Designing a minibinder against a PaaI family thioesterase

The surface covered by the binder lay mostly on beta strands and neighbouring loops of the target, a PaaI family thioesterase from Massilicoli timonensis. It mixed hydrophobic side chains with polar and charged ones. All structures and binding outcomes described here came from computation, and none was measured in an experiment.

Target sequence: MNTEQIMERINSSPYLKENHLQVEMMQEKEAIASIIIDDNILNPHGYAHGGAIYSVADLAAGAACCYGGRSVVTLNGSINYIKAGSGFKLLAHAEVISKGGHTAVIGVRITNEKEILIAQATFTMYFVDQDRYDVKR

Starting binder, 69 residues: MKKLRITKIDDPDNTITVEVEDKPRISSSKDGKYLVIAYKNKETGKLKALVYDRDNPKDKVEVEVEDAD

Here is the predicted structure of the unmutated complex.
């Protein structure tokens, strides 16, 4: 599968479609993902929910590892929420910090459309054999 | 080499021009309200994304991609 086909598969998943999550661009060691800040993801204060911010960070971290068709799952994620999730769209910029045979450490910065830093995260991704991992239905 | 040029319709003198690696990705939200332009900056080697609100007149843009000489 080429990069465009990989992105289309990821972006077609029900969770991403339902929550307006999208991989915007994917390269060998970096990716950008986005989420729209609409009413369905607001916290009680009217800002993007912390879970939604985590979701776009996790998506970007996974996308940064999927270049070339490899499959990953999240082993661990740690996030620091720096400012309230203001604006109309959040962008997660993921970069591979370190990559081993089975794991990768990914740094993610989350900003809004005005380039205000909303959150920073670190993810550990685990590479899986897609044929063994996929749910048989 | 390709150049990405983004011109705000309400402020055409303030045009963004950047040299990019590969084809930039131009996408919109499901409802058509937002335009996202993602690219790899040739000078820095980094990915960047710009987001425009189509319902805000100050955010209306024209986007051109051309081969540079």
């Amino acid at each position: 599968m080429n990069t465009e086909q990989i992105m289309e598969r990821i972006n077609s998943s029900p969770y991403l479609k339902e929550n307006h999550l999208q991989v915007e661009m994917m390269q060998e060691k970096e990716a950008i993902a986005s989420i729209i800040i609409d009413d369905n993801i607001l916290n009680p204060h009217g800002y993007a929910h912390g879970g939604a911010i985590y979701s776009v960070a996790d998506l970007a971290a996974g996308a940064a590892c999927c270049y070339g068709g490899r499959s990953v799952v999240t082993l661990n994620g740690s996030i620091n929420y720096i400012k309230a999730g203001s604006g109309f769209k959040l962008l997660a910029h993921a970069e591979v910090i370190s990559k081993g045979g089975h794991t990768a450490v990914i740094g993610v910065r989350i900003t809004n459309e005005k380039e205000i830093l909303i959150a920073q995260a670190t993810f550990t991704m685990y590479f899986v054999d897609q044929d063994r991992y996929d749910v048989k239905r | 080499m390709k150049k990405l040029r983004i011109t705000k319709i309400d402020d055409p003198d303030n045009t963004i021009t950047v040299e990019v690696e590969d084809k930039p990705r131009i996408s919109s939200s499901k409802d058509g309200k937002y335009l996202v332009i993602a690219y790899k900056n040739k000078e820095t080697g980094k990915l960047k994304a710009l987001v425009y609100d189509r319902d805000n007149p100050k955010d209306k843009v024209e986007v051109e991609v051309e081969d540079a000489d």

Each candidate was made from the best design so far, called the baseline, and compared with it. The first baseline was the starting binder, which could not be placed on the target with confidence.

Candidate 1. The substitution p.Val36Ile, in the binder's fourth strand, left predicted binding about unchanged. Isoleucine added one carbon to an already branched, hydrophobic side chain. Neither version had a reliable placement, so there were no contacts to compare, and the starting binder remained the baseline.

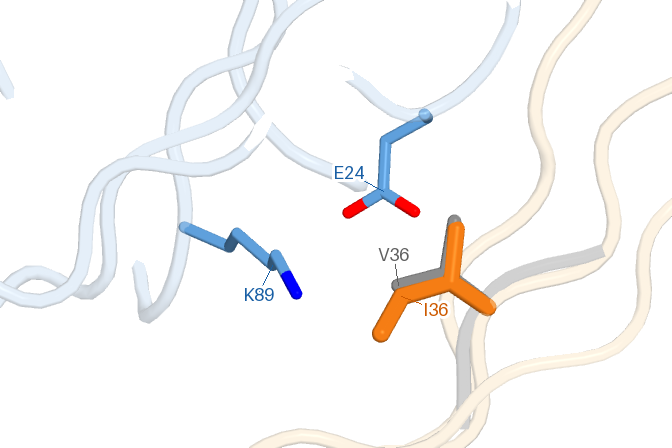
The p.Val36Ile site near target Glu24 and Lys89, with the old side chain gray, the new one orange and target residues blue. These views use one predicted model apiece and draw its polar contacts as dashes; the discussion ignores those that don't recur across predictions.

Candidate 2. Given p.Val51Glu, in the fifth strand, the binder was expected to fall short of the baseline. A longer, negatively charged side chain replaced a hydrophobic one. The placement remained uncertain, so no particular contact could explain the decline, and the substitution was dropped.

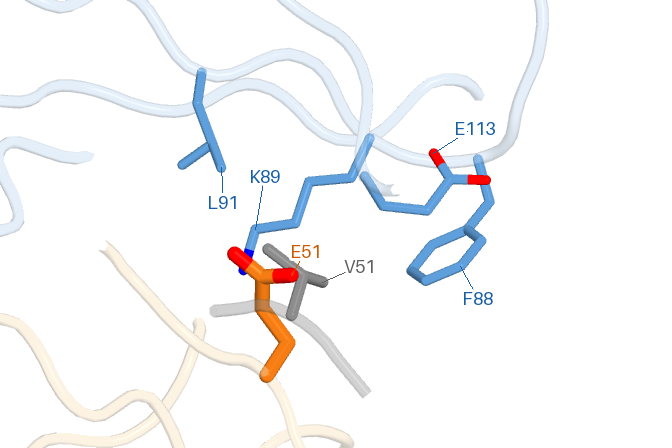
The p.Val51Glu site with target Phe88, Lys89, Leu91 and Glu113.

Candidate 3. Modelled with p.Lys23Tyr in a loop and p.Lys46Val and p.Lys48Glu in the fifth strand, this variant seemed a weaker binder. The substitutions removed three positive charges and added a negative one, which may have been unhelpful near a surface rich in glutamate. With no trustworthy complex, that was only conjecture, and none was kept.

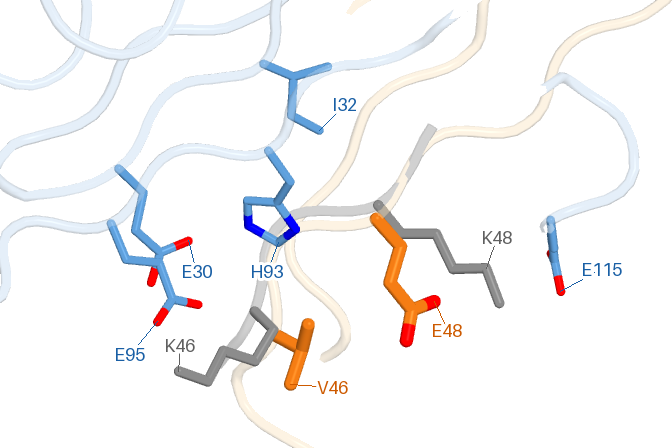
The p.Lys48Glu and p.Lys46Val sites with target Glu30, Ile32, His93, Glu95 and Glu115.

Candidate 4. For p.Arg25Asp in the third strand, with p.Leu47Glu and p.Asp53Glu in the fifth, predicted binding deteriorated. The binder again became more negative, and it also lost a hydrophobic side chain. Its position on the target was still unresolved, leaving no contacts to account for the result. The baseline stayed as it was.

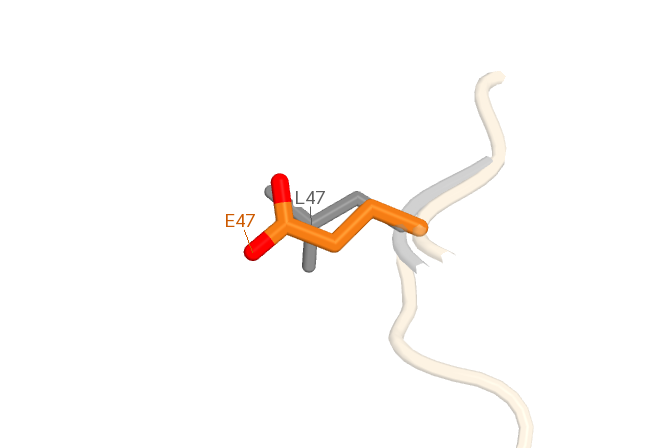
The p.Leu47Glu site, with the old binder laid onto the new pose and no target residue near enough to draw.

Candidate 5. The prediction was that p.Val51Ala strengthened binding greatly. A confident complex emerged, in which binder Ala51 rested against target Phe88. Alanine's lone methyl group probably let the fifth strand settle where branched valine or charged glutamate had fitted poorly. Removing atoms can help when two surfaces need to approach closely. This became the baseline.

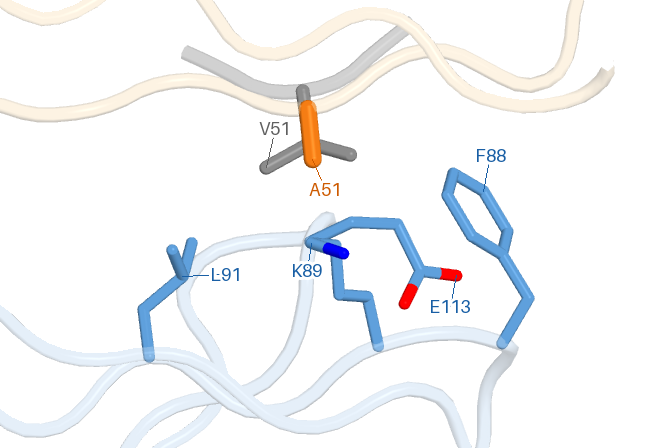
The p.Val51Ala site with target Phe88, Lys89, Leu91 and Glu113.

Candidate 6. With p.Lys30Glu, p.Lys46Arg and p.Ala68Val, the variant was expected to surpass the baseline. Binder Lys46 had formed a salt bridge with target Glu95; Arg46 packed against and formed salt bridges with both target Glu30 and Glu95. Binder Arg25 also gained packing on target Glu24. The binder's loop positions 30 and 68 made no lasting target contact before or after. Arginine's broad charged group, able to engage neighbouring carboxylates, was a plausible explanation, although its contribution was not isolated. All three substitutions were carried forward.

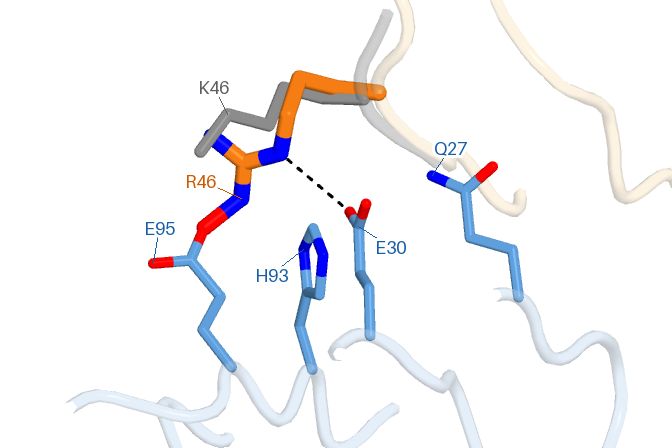
The p.Lys46Arg site with target Gln27, Glu30, His93 and Glu95.

Candidate 7. In the model, the p.Lys23Glu variant seemed no different as a binder. Lys23, in a binder loop, had only grazed target Met25, and the glutamate made no consistent contact. Even a charge reversal apparently mattered little this far toward the edge of the interface. It was not retained.

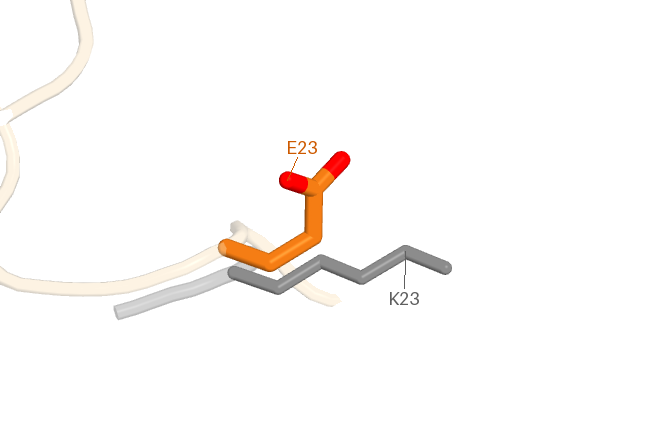
The p.Lys23Glu site, with no target residue near enough to draw.

Candidate 8. After p.Arg46Asn, computed binding deteriorated sharply. The short, neutral asparagine kept none of arginine's packing or salt bridges with target Glu30 and Glu95. Nearby, binder Gly45 lost its backbone hydrogen bond to target Gln27, and binder Leu47 lost its packing on target Met26. A new hydrogen bond from binder Ser27 to target Glu24 did not make up for this. The long, positive side chain seemed to hold its neighbours in place too, and Arg46 stayed.

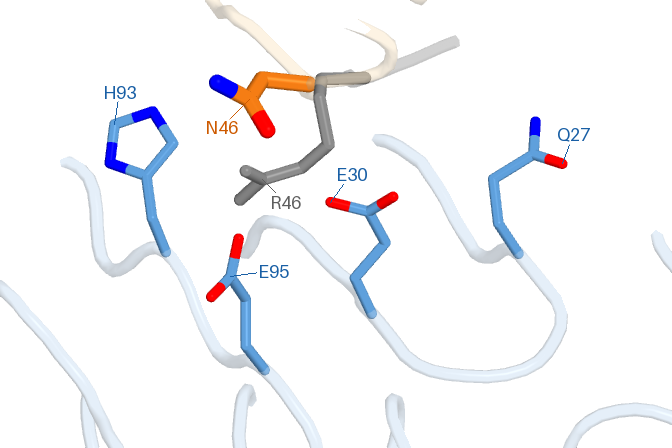
The p.Arg46Asn site with target Gln27, Glu30, His93 and Glu95.

Candidate 9. The substitution p.Ser28Arg, in the third strand, was predicted to leave binding much as it was. Neither serine nor arginine held a contact with the target, although neighbouring binder Ser27 gained a hydrogen bond to target Glu24. Extra positive charge apparently offered little without a partner to pair with, so the baseline stood.

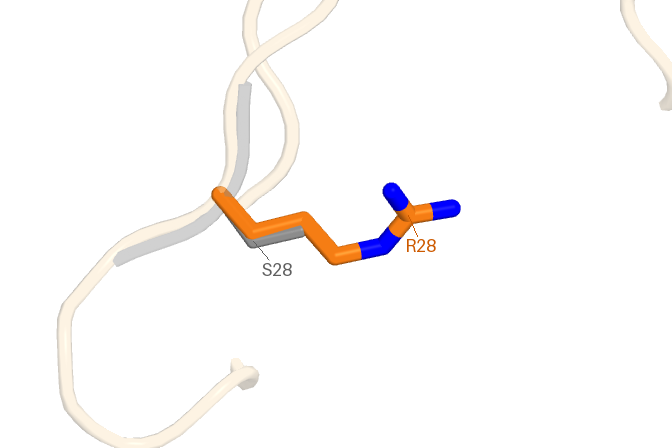
The p.Ser28Arg site, with no target residue near enough to draw.

Candidate 10. Given p.Val36Ile, p.Arg46Glu and p.Leu47Tyr, the variant was expected to fall far short of the baseline. It could no longer be placed reliably. In the baseline, binder Val36 packed on target Glu24 and Lys89, Arg46 paired with target Glu30 and Glu95, and Leu47 lay against target Met25, Met26, Gln27, Glu30 and Ile32. Glutamate at 46 could have been repelled by those acids, and tyrosine could have crowded the leucine's site. The effects could not be separated, and all three were discarded.

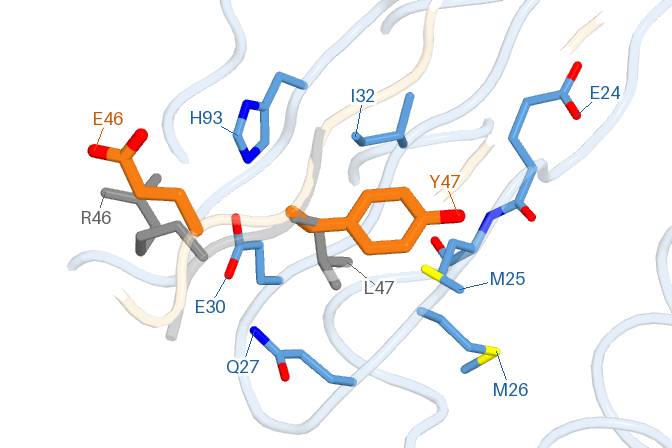
The p.Leu47Tyr and p.Arg46Glu sites, with the variant laid onto the earlier pose beside target Met25, Met26, Gln27, Glu30 and Ile32.

Candidate 11. The modelled p.Ala49Val variant seemed a much weaker binder. Ala49, in the binder's fifth strand, had packed on target Ile32, whereas with valine no dependable complex formed. Both side chains are hydrophobic, so shape was the likely problem: as at position 51, there seemed to be room for a methyl group but not for valine's branch. Alanine was kept.

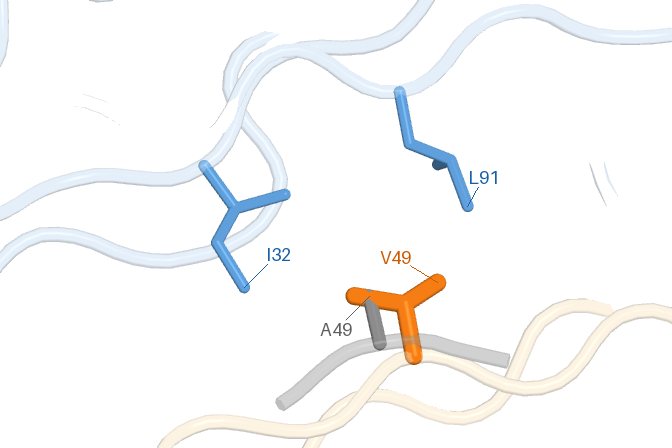
The p.Ala49Val site with target Ile32 and Leu91.

Candidate 12. With p.Val36Thr, predicted binding improved. Binder Val36 had packed on target Glu24 and Lys89; threonine kept the Glu24 packing and formed a hydrogen bond to Lys89, while binder Ala51 lost its own packing on that lysine. Threonine has nearly the shape of valine, with a hydroxyl replacing one methyl, which probably suited a position between two charged residues. This became the baseline.

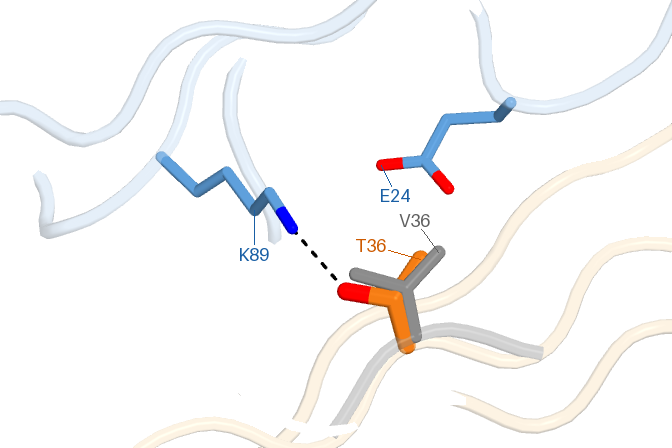
The p.Val36Thr site with target Glu24 and Lys89.

Candidate 13. The prediction for p.Lys48Met was a large loss of binding. Binder Lys48 had formed a salt bridge with target Glu115, while methionine only brushed target Ile32. Methionine is also long and flexible but has no charge, which suggested that the charge was what this position needed. Lysine was retained.

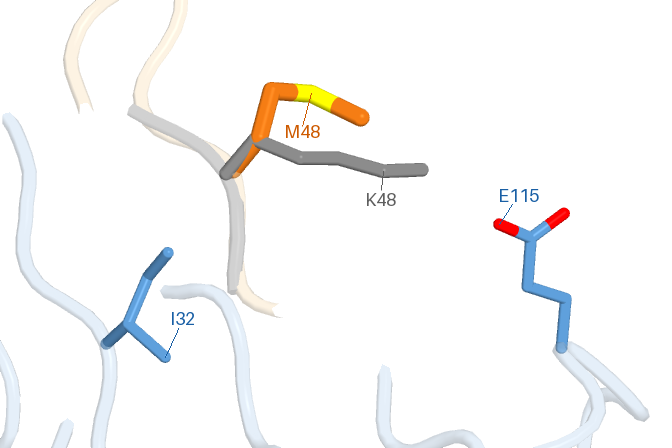
The p.Lys48Met site with target Ile32 and Glu115.

Candidate 14. Carrying p.Ser27Thr, p.Asn41Asp and p.Asp69Asn, the variant was expected roughly to equal the baseline. Binder position 27, in the third strand, made only glancing contact with target Gln22 and Glu24 as either serine or threonine. Binder positions 41, in the fourth strand, and 69, at the chain's end, had no stable target contact in either form. The interface was essentially unaltered, and none was adopted.

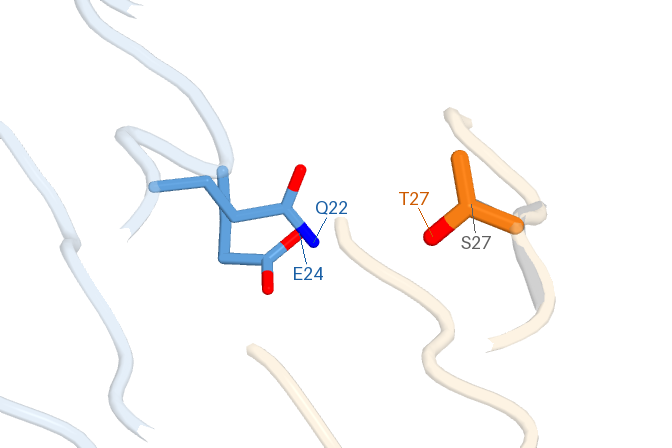
The p.Ser27Thr site in the triple variant, with target Gln22 and Glu24.

Candidate 15. Modelled alone, p.Ser27Thr seemed to make no real difference to binding. The threonine again just skimmed target Gln22 and Glu24, as serine had. This made it unlikely that the previous candidate had hidden a sizeable effect at this position behind opposing effects elsewhere. The baseline was unchanged.

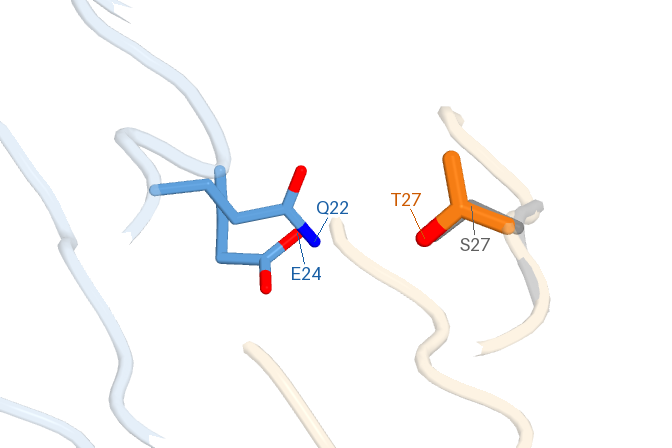
The single p.Ser27Thr substitution with target Gln22 and Glu24.

Candidate 16. For p.Leu47Ser, p.Lys48Tyr and p.Tyr52Val, all in the fifth strand, computed binding deteriorated severely. The complex lost its confident placement. Binder Leu47 had packed broadly across target Met25, Met26, Gln27, Glu30, Ala31 and Ile32, an area serine could hardly cover. Tyrosine could not reproduce the salt bridge from binder Lys48 to target Glu115, while binder Tyr52 had been only marginally in touch with target Phe88. The first two substitutions were the likelier causes, but that was an inference. None was kept.

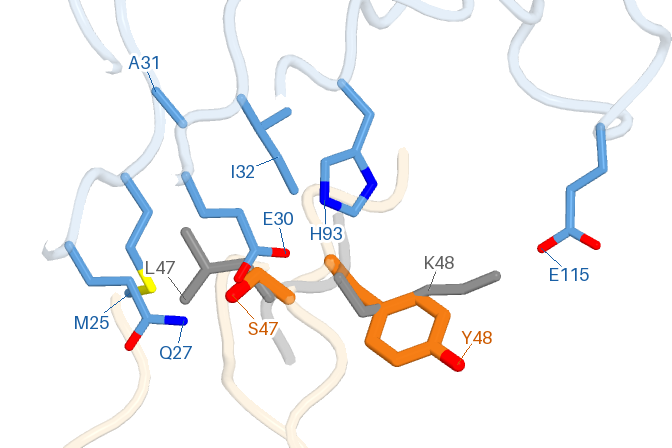
The p.Leu47Ser and p.Lys48Tyr sites, with the variant laid onto the earlier pose beside target Met25, Glu30, Ile32 and Glu115.

Candidate 17. Together, p.Tyr34Leu, p.Lys40Arg and p.Ala51Met were predicted to weaken binding greatly. In the fourth strand, binder Leu34 kept tyrosine's packing on target Ile36 and Phe88 and added Lys89, while Arg40 kept lysine's packing and hydrogen bond with target Gln27. Binder Met51 gave up alanine's contact with target Phe88 and lay against Lys89, Leu91 and Glu113. Binder Arg25 and Ser27 gained hydrogen bonds to target Glu24, and binder Ala49 gained packing on target Leu91. These added contacts did not explain the decline. A poorer fit of the larger residue at 51, or loss of the aromatic ring at 34, may have contributed. The set was rejected.

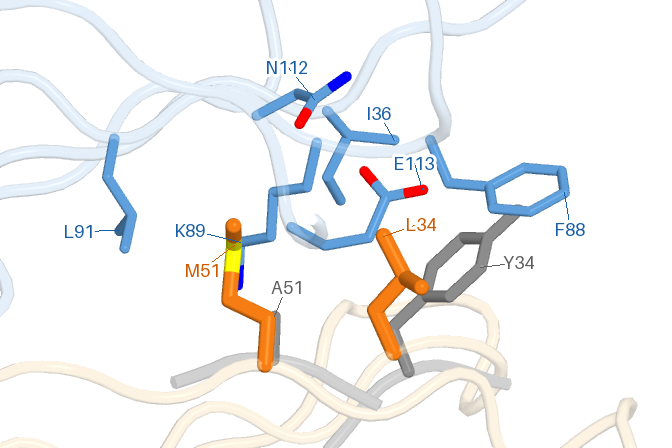
The p.Ala51Met and p.Tyr34Leu sites with target Ile36, Phe88, Lys89, Leu91 and Glu113.

The best design overall was candidate 12, which carried p.Lys30Glu, p.Val36Thr, p.Lys46Arg, p.Val51Ala and p.Ala68Val. It had a confidently modelled interface and was predicted to bind far better than the starting binder.

Final sequence: MKKLRITKIDDPDNTITVEVEDKPRISSSEDGKYLTIAYKNKETGRLKALAYDRDNPKDKVEVEVEDVD

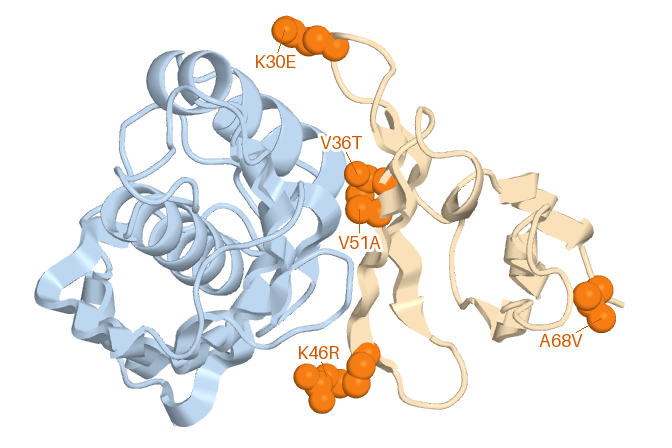
The final complex, with the target pale blue, the binder pale orange and side chains that differ from the start as orange spheres.

The predictions favored a binder whose fifth strand lay close against the target. Along it, they favored small side chains, Ala49 against target Ile32 and Ala51 against target Phe88, and long positive ones, Arg46 for target Glu30 and Glu95 and Lys48 for target Glu115. Binder Leu47 supplied broad hydrophobic packing and a backbone hydrogen bond to target Glu30, though it was never varied alone. On the fourth strand, the small polar Thr36 was preferred to valine between target Glu24 and Lys89.

Other binder residues supported the modelled interface without being tested individually: Arg25 paired with target Glu24, Tyr34 packed on target Ile36 and Phe88, Ala38 on target Glu24 and Met25, and Asp53 on target Phe88, while Lys40 and the Gly45 backbone hydrogen-bonded to target Gln27. Substitutions at binder positions 23, 27 and 28 made little predicted difference on their own. What the predictions disfavored was valine's branched bulk at 49 or 51, a negative charge at 51, and loss of the positive charge at 46 or 48.